The target was a DUF1127 domain-containing protein from Rhodobacterales.

Target sequence: MAQVINFPSATTTSGFGHGLFSAIARAVADYRLFLRTLTELRALNDRELRDLGISRYSIREIAYDSVYGR

Starting nanobody binder, numbered sequentially along the chain: QVQLQESGGGLVQAGGSLRLSCATSTHTGSPEVLAWFRQAPGKEREFVAVLITINGDTDYANSVKNRFTISRDNAKNTVYLQMNSLKPEDTAVYYCAAESLLDIVETGEINFNWGQGTQVTVSS

Co-folded model of the target and the binder:
Amino acid sequence: MAQVINFPSATTTSGFGHGLFSAIARAVADYRLFLRTLTELRALNDRELRDLGISRYSIREIAYDSVYGR
Amino acid sequence: QVQLQESGGGLVQAGGSLRLSCATSTHTGSPEVLAWFRQAPGKEREFVAVLITINGDTDYANSVKNRFTISRDNAKNTVYLQMNSLKPEDTAVYYCAAESLLDIVETGEINFNWGQGTQVTVSS
């Protein structure tokens, strides 16, 4: 059974849905950045990775840490 | 598909505490957006709490802030709602909800999977 939560309008939603949508929006933005970073690093050739000091075998960890780490 | 099963509802005196549980299961991975909603008779379903598993972010409806705590046990694939200092106005059917970030990114919509609900009744 599909159930959809609509973003509330400004006149009906002060205080009730704001934190939910804000938390999800931030998480989605970070996840999109992670996927884009992963794709871009995987597209680099060996010379380009070497110039960045990146092992091809560490690309996922590096992409993840770049978005979710310090 | 995510399967959700709530438990832990019941009758409790005002000022009491109750812990709700939601077992989550999937064959392909764990959902990253975990939430509790509630619906009192004659009212719309309203947000209670959310947990984003990747970064641990939480947020709460103002009416339950500092009284309710959402948490997760990674080993058991279970999300909890600890409800303290309960009030009669907390009486509602409580629903567990889950969604994956990939699905949101791919569809552009939030389409929660819902449990069947568990009744919480707070007597004065």

All structures and binding effects here are model predictions, and experiments might show something different.

## Trial 1: L102Y, V105Q and I110R

The predicted outcome of L102Y, V105Q and I110R for engagement of the target was a loss against the incumbent, which was the starting design. These CDR3 residues had lain along a target helix, L102 against Y31, V105 against R32, and I110 against F21 and I24. The variant could not be placed with confidence. Making three aliphatic side chains more polar probably spoiled their nonpolar contacts, though no one replacement could be blamed.

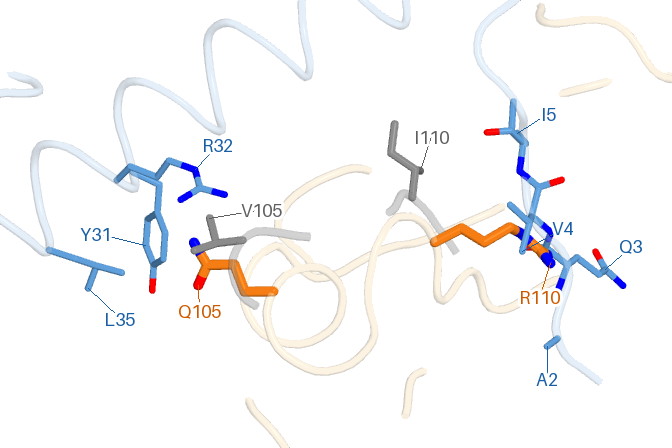
I110R and V105Q, laid onto the earlier pose near target V4, I5, Y31 and R32, with old side chains gray, new ones orange and target residues blue. Dashes in these pictures mark polar contacts in a single prediction; the text follows the consensus of the predictions, so the two can differ.

## Trial 2: V33I

For the V33I variant, the computed verdict was an improved binder, and it became the incumbent. In CDR1, isoleucine rested against target I24 as valine had, while binder I52 lost its contact with target A27. Isoleucine keeps valine's branching and adds one carbon, so it may have filled the space beside I24 more completely.

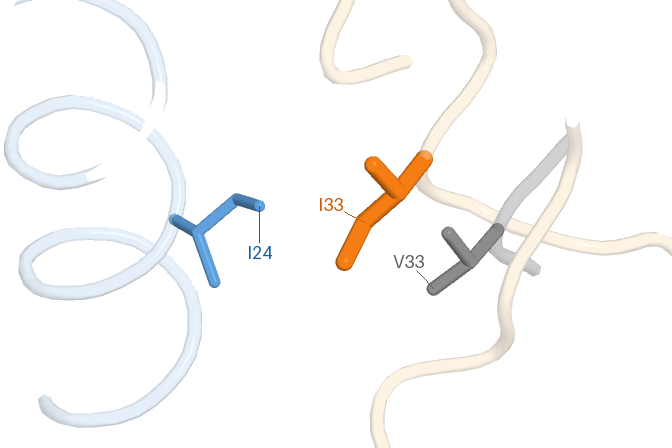
V33I beside target I24.

## Trial 3: D57R

The likely effect of D57R was that binding got neither stronger nor weaker, so the incumbent stayed. D57, in CDR2, had formed a salt bridge with target R26. The arginine instead lay against target A23, and the binder shifted its pose. That a charge reversal was tolerated suggested that the bridge contributed little, or that the new arrangement made up for it.

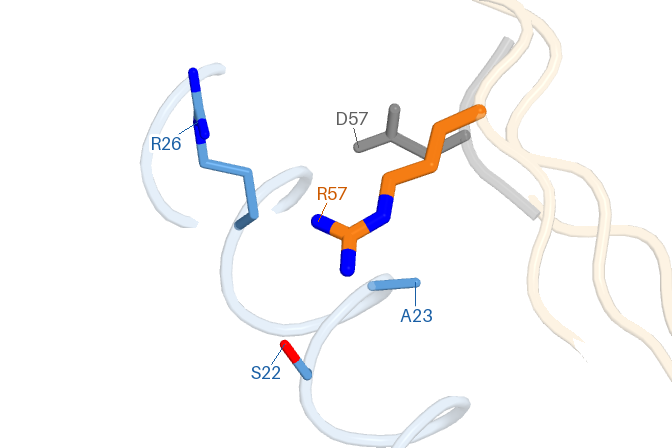
D57R with target S22, A23 and R26.

## Trial 4: N55D

The affinity predicted for N55D roughly equalled that of the incumbent, and the replacement was set aside. N55, in CDR2, had no consistent partner, whereas the aspartate brought a negative charge close to target D30. Elsewhere, binder F37 picked up target L20 and binder I52 regained target A27. These nonpolar contacts may have offset any repulsion.

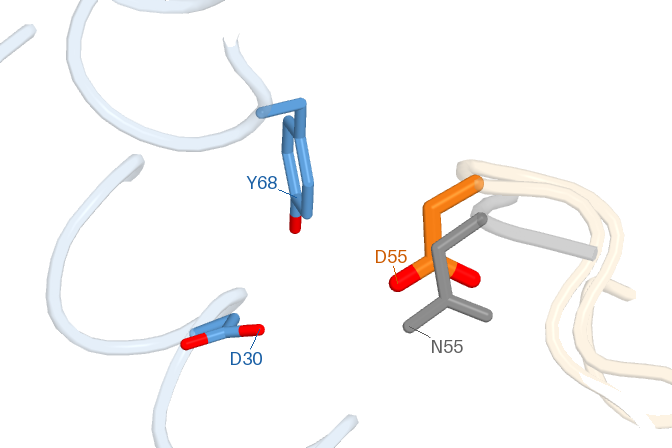
N55D with target D30 and Y68.

## Trial 5: L101W and F112R

Binding-wise, the variant with L101W and F112R was predicted to be severely impaired, and it was dropped. In the incumbent's CDR3, L101 nestled among target A27, V28 and Y31, and F112 lay against target I5 and F16. No reliable pose emerged for the variant. Tryptophan may have been too bulky for the leucine's place, and arginine put a charge where a ring had met hydrophobic partners. Either could have caused the loss.

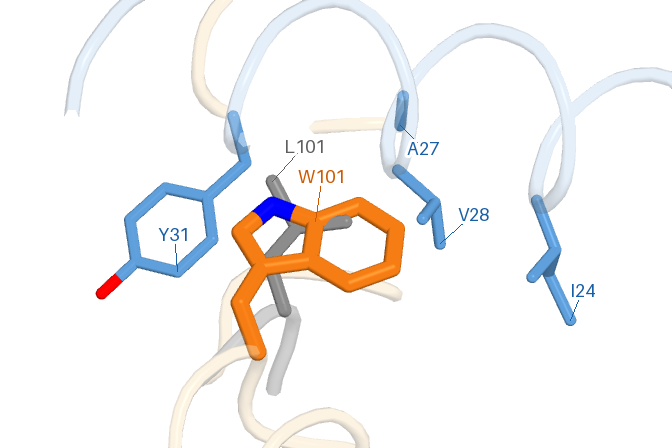
L101W with target I24, A27, V28 and Y31.

## Trial 6: L101V and I110K

In silico, the affinity of the variant with L101V and I110K declined sharply relative to the incumbent, which was retained. L101 had contacted target A27, V28 and Y31, and I110 had contacted target I5, F21 and I24. The variant's position on the target was uncertain. The shorter valine might have left a gap, while lysine's charge was a poor match for the hydrophobic surroundings of I110. Their separate effects could not be resolved.

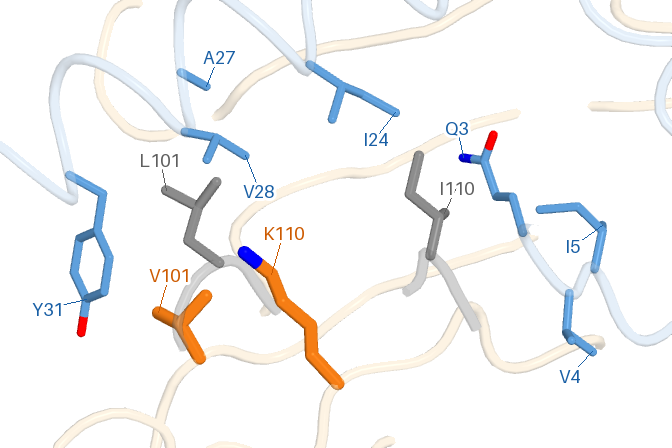
I110K and L101V, laid onto the earlier pose near target I5, I24, A27, V28 and Y31.

## Trial 7: E109K

The modelled outcome of E109K for target engagement was essentially no change, and it was not carried forward. E109, in CDR3, had only grazed V4 in the target's N-terminal loop, and the lysine found no lasting partner. The position probably faced mostly solvent, where either charge could be accommodated.

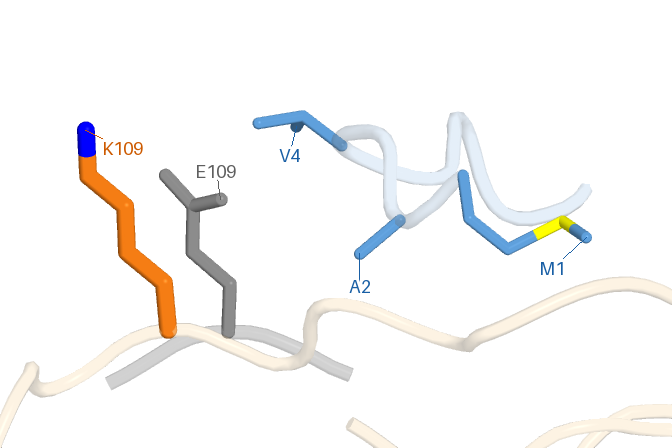
E109K with target M1, A2 and V4.

## Trial 8: L101W and E109L

For the variant with L101W and E109L, the computed verdict was a badly impaired binder, and the incumbent stood. L101 had been seated against target A27, V28 and Y31, while E109 merely brushed target V4. The variant yielded no trustworthy pose. Since position 109 had tolerated a charge reversal and L101W had already appeared in a large loss, the tryptophan was the likelier cause, although it was never tested alone.

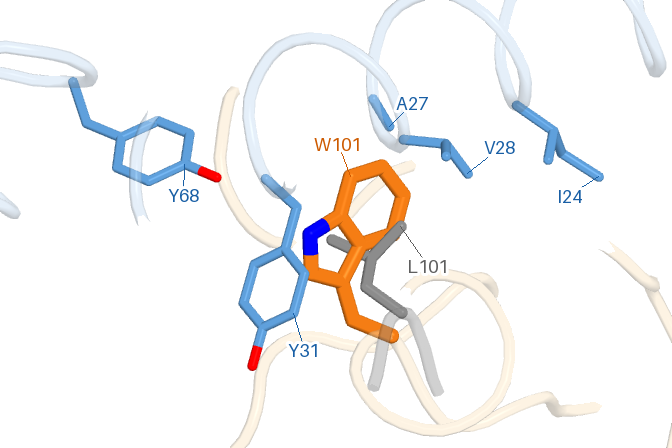
L101W, laid onto the earlier pose near target I24, A27, V28, Y31 and Y68.

## Trial 9: L101R

The likely effect of L101R was that binding got much weaker, and it was discarded. With leucine's contacts to target A27, V28 and Y31 disturbed, the binder could no longer be positioned reliably. Here a single replacement accounted for the loss. Burying arginine against nonpolar groups strips water from its charge with little compensation. Together with the tryptophan and valine variants, this suggested a site that selected for both hydrophobicity and size.

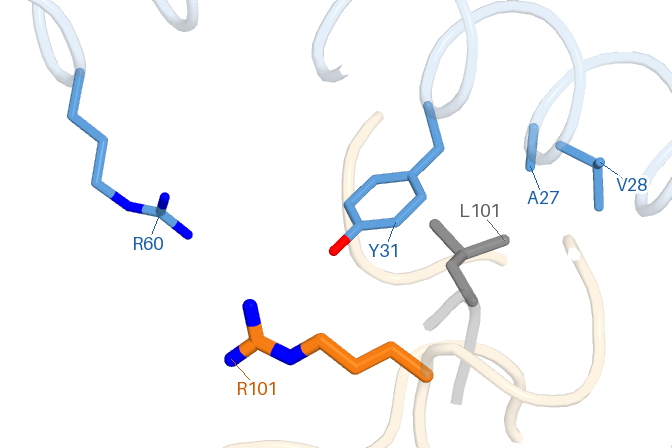
L101R, laid onto the earlier pose near target A27, V28, Y31 and R60.

## Trial 10: L102G and E109K

The affinity expected from L102G with E109K about matched that of the incumbent, and neither was kept. L102 had leaned on target Y31, which glycine scarcely reached. K109 skimmed the target loop from V4 to F7, where E109 had brushed only V4. Unless those light contacts compensated, the side chain of L102 contributed little, in contrast to that of its neighbour L101.

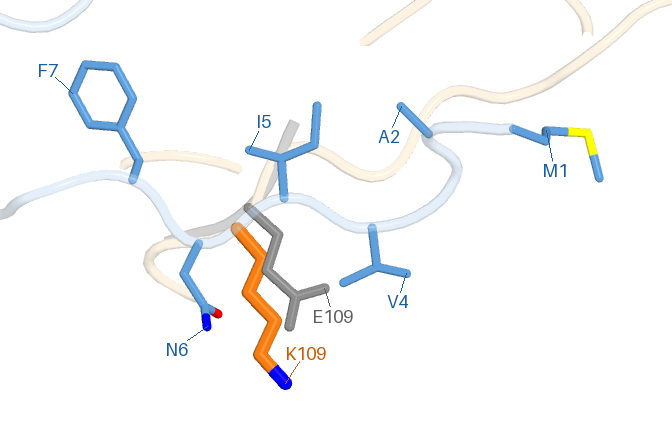
E109K with target V4, I5, N6 and F7.

## Trial 11: I52L, L102Y and N111Y

Binding-wise, the variant with I52L, L102Y and N111Y was impaired in the prediction, so the incumbent remained. I52, in CDR2, had sat against target A23, and in CDR3 L102 had met target Y31 while N111 lightly touched target V4. No dependable pose was found. L102Y had now appeared in two losses, so position 102 might have tolerated losing a side chain better than gaining a bulky ring. The altered branching at 52 or the larger residue at 111 could also have been responsible.

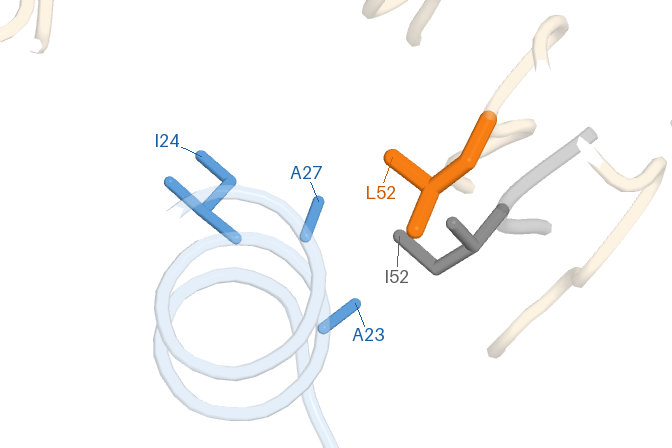
I52L with target A23, I24 and A27.

## Trial 12: N55D, D57R and N111S

In silico, the affinity of the variant with N55D, D57R and N111S was on par with the incumbent, which kept its place. The previously unengaged position 55 now put an acid near target D30, and the salt bridge from 57 to target R26 gave way to two neighbouring positive charges. S111 grazed target Q3 as well as the V4 that asparagine had reached. Binder F37 and I52 gained contacts with target L20 and A27, respectively. Two like-charge pairings thus carried no evident net cost, perhaps because water screened them.

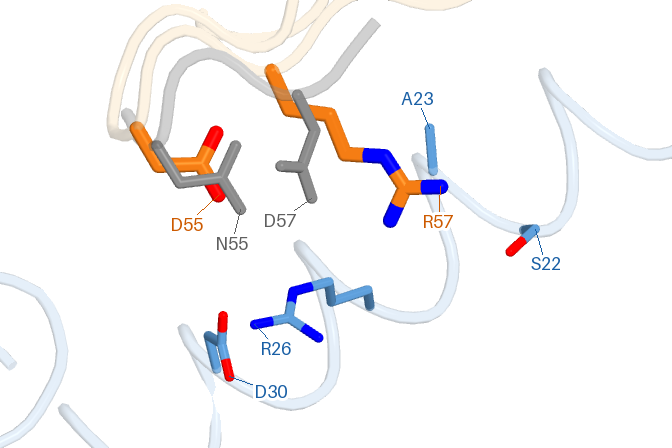
D57R and N55D with target A23, R26 and D30.

## Trial 13: I54P and F112Y

The predicted outcome of I54P and F112Y for engagement of the target was a large loss, and both were rejected. I54, in CDR2, had rested on the helical target residues Y64 and Y68, and F112 on target I5 and F16. The variant's binding mode was left undefined. Proline restricts the backbone and removes its amide hydrogen, which could have distorted CDR2, while tyrosine added a hydroxyl in nonpolar surroundings. The trial did not distinguish these explanations.

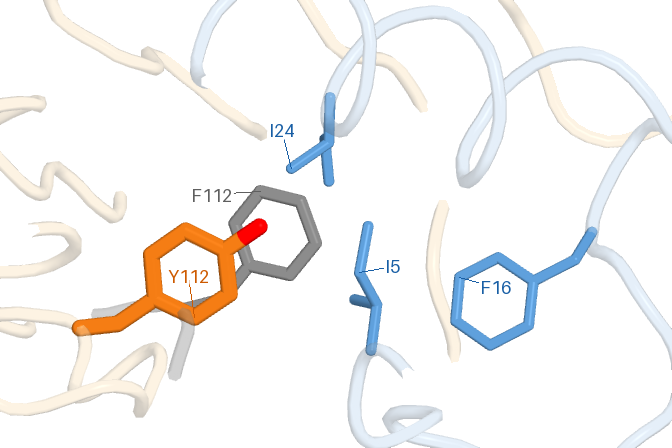
F112Y with target I5, F16 and I24.

## Trial 14: T53S, D57R and N111S

For the variant with T53S, D57R and N111S, the computed verdict was an improved binder, and it became the incumbent. Position 53, in CDR2, had no regular target partner before or after, and S111 gave up the asparagine's slight contact with target V4. R57 exchanged the salt bridge for side-chain packing against target R26, despite their shared charge.

Elsewhere, binder P31 gained target Y31, F37 gained target L20, and I52 moved from target A23 to A27, while binder D59 left target G19. The benefit may have come from this reseating along the helix. T53S was the only replacement absent from trial 12, but that variant had also carried N55D, so the credit could not be assigned.

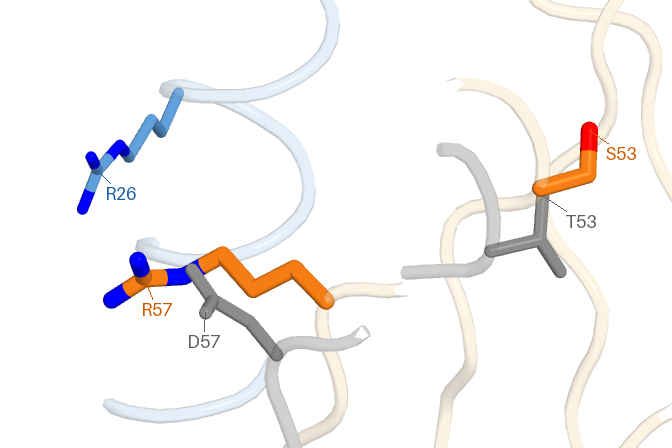
D57R and T53S with target R26.

## Trial 15: N55D and E99A

The likely effect of N55D with E99A was that binding got stronger, and this variant took over as the incumbent. N55 had by now come to lie against target Y68, and aspartate kept that contact while approaching the like charge of target D30. Position 99, in CDR3, made no persistent target contact as either residue. Framework W114 gained a contact with target I5.

The contacts did not readily explain the gain. N55D had been neutral in an earlier background, so removing the glutamate may have helped indirectly, but E99A was not tested alone.

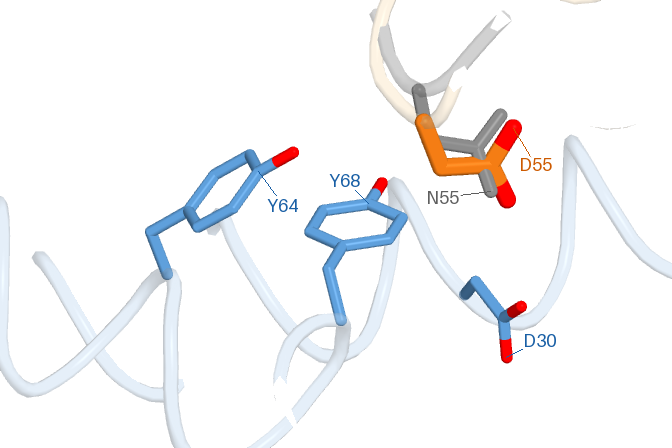
N55D with target D30, Y64 and Y68.

## Trial 16: S111A

The affinity modelled for S111A was about equal to that of the incumbent, so serine was kept. In the incumbent, S111 formed a hydrogen bond with target N6. Alanine lay against target V4 instead, and binder W114 lost target I5. The hydrogen bond therefore seemed dispensable, or at least exchangeable for a small nonpolar contact.

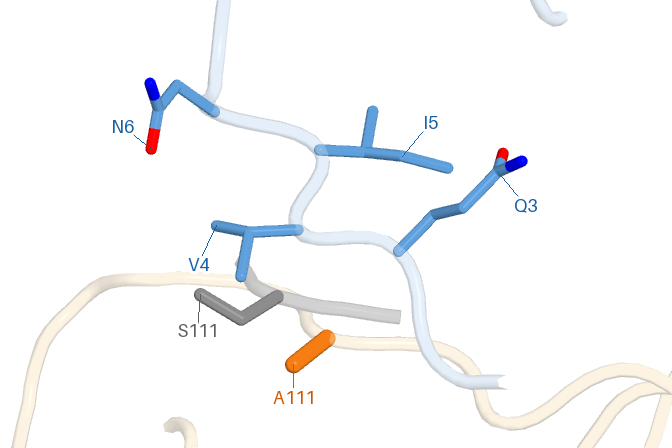
S111A with target Q3, V4, I5 and N6.

## The resulting design

The best design overall came from trial 15 and carried V33I, T53S, N55D, D57R, E99A and N111S. Its predicted binding was far better than that of the start, with moderate confidence in the interface.

Final sequence: QVQLQESGGGLVQAGGSLRLSCATSTHTGSPEILAWFRQAPGKEREFVAVLISIDGRTDYANSVKNRFTISRDNAKNTVYLQMNSLKPEDTAVYYCAAASLLDIVETGEISFNWGQGTQVTVSS

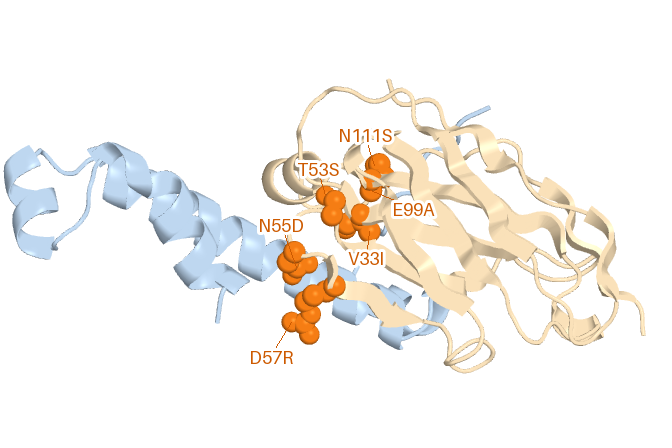
The final complex, with the target pale blue, the binder pale orange and side chains that differ from the start as orange spheres.

## What the target wanted

The predictions favored a binder that covered the nonpolar face of the target helix running through L20, I24, A27, V28 and Y31. The clearest requirement was leucine at binder position 101, against target A27, V28 and Y31, and isoleucine was preferred to valine at position 33, against target I24. Binder F37, F47 and V50 covered target L20, I52 met target A27, and I104 and V105 continued along the helix. Binder I54 reached target Y31, Y64 and Y68, with a backbone hydrogen bond to Y64. Binder I110 and F112 flanked target I24 and appeared best left hydrophobic, although they were only replaced alongside other residues.

Charge complementarity seemed to matter less. The models tolerated either charge at binder positions 57 and 109, an acid at 55, serine or alanine at 111, and glycine at 102 when paired with E109K. They disfavored arginine at 101 and, less conclusively, tryptophan or valine there, positive charges at 110 or 112, tyrosine at 102 or 112, and proline at 54.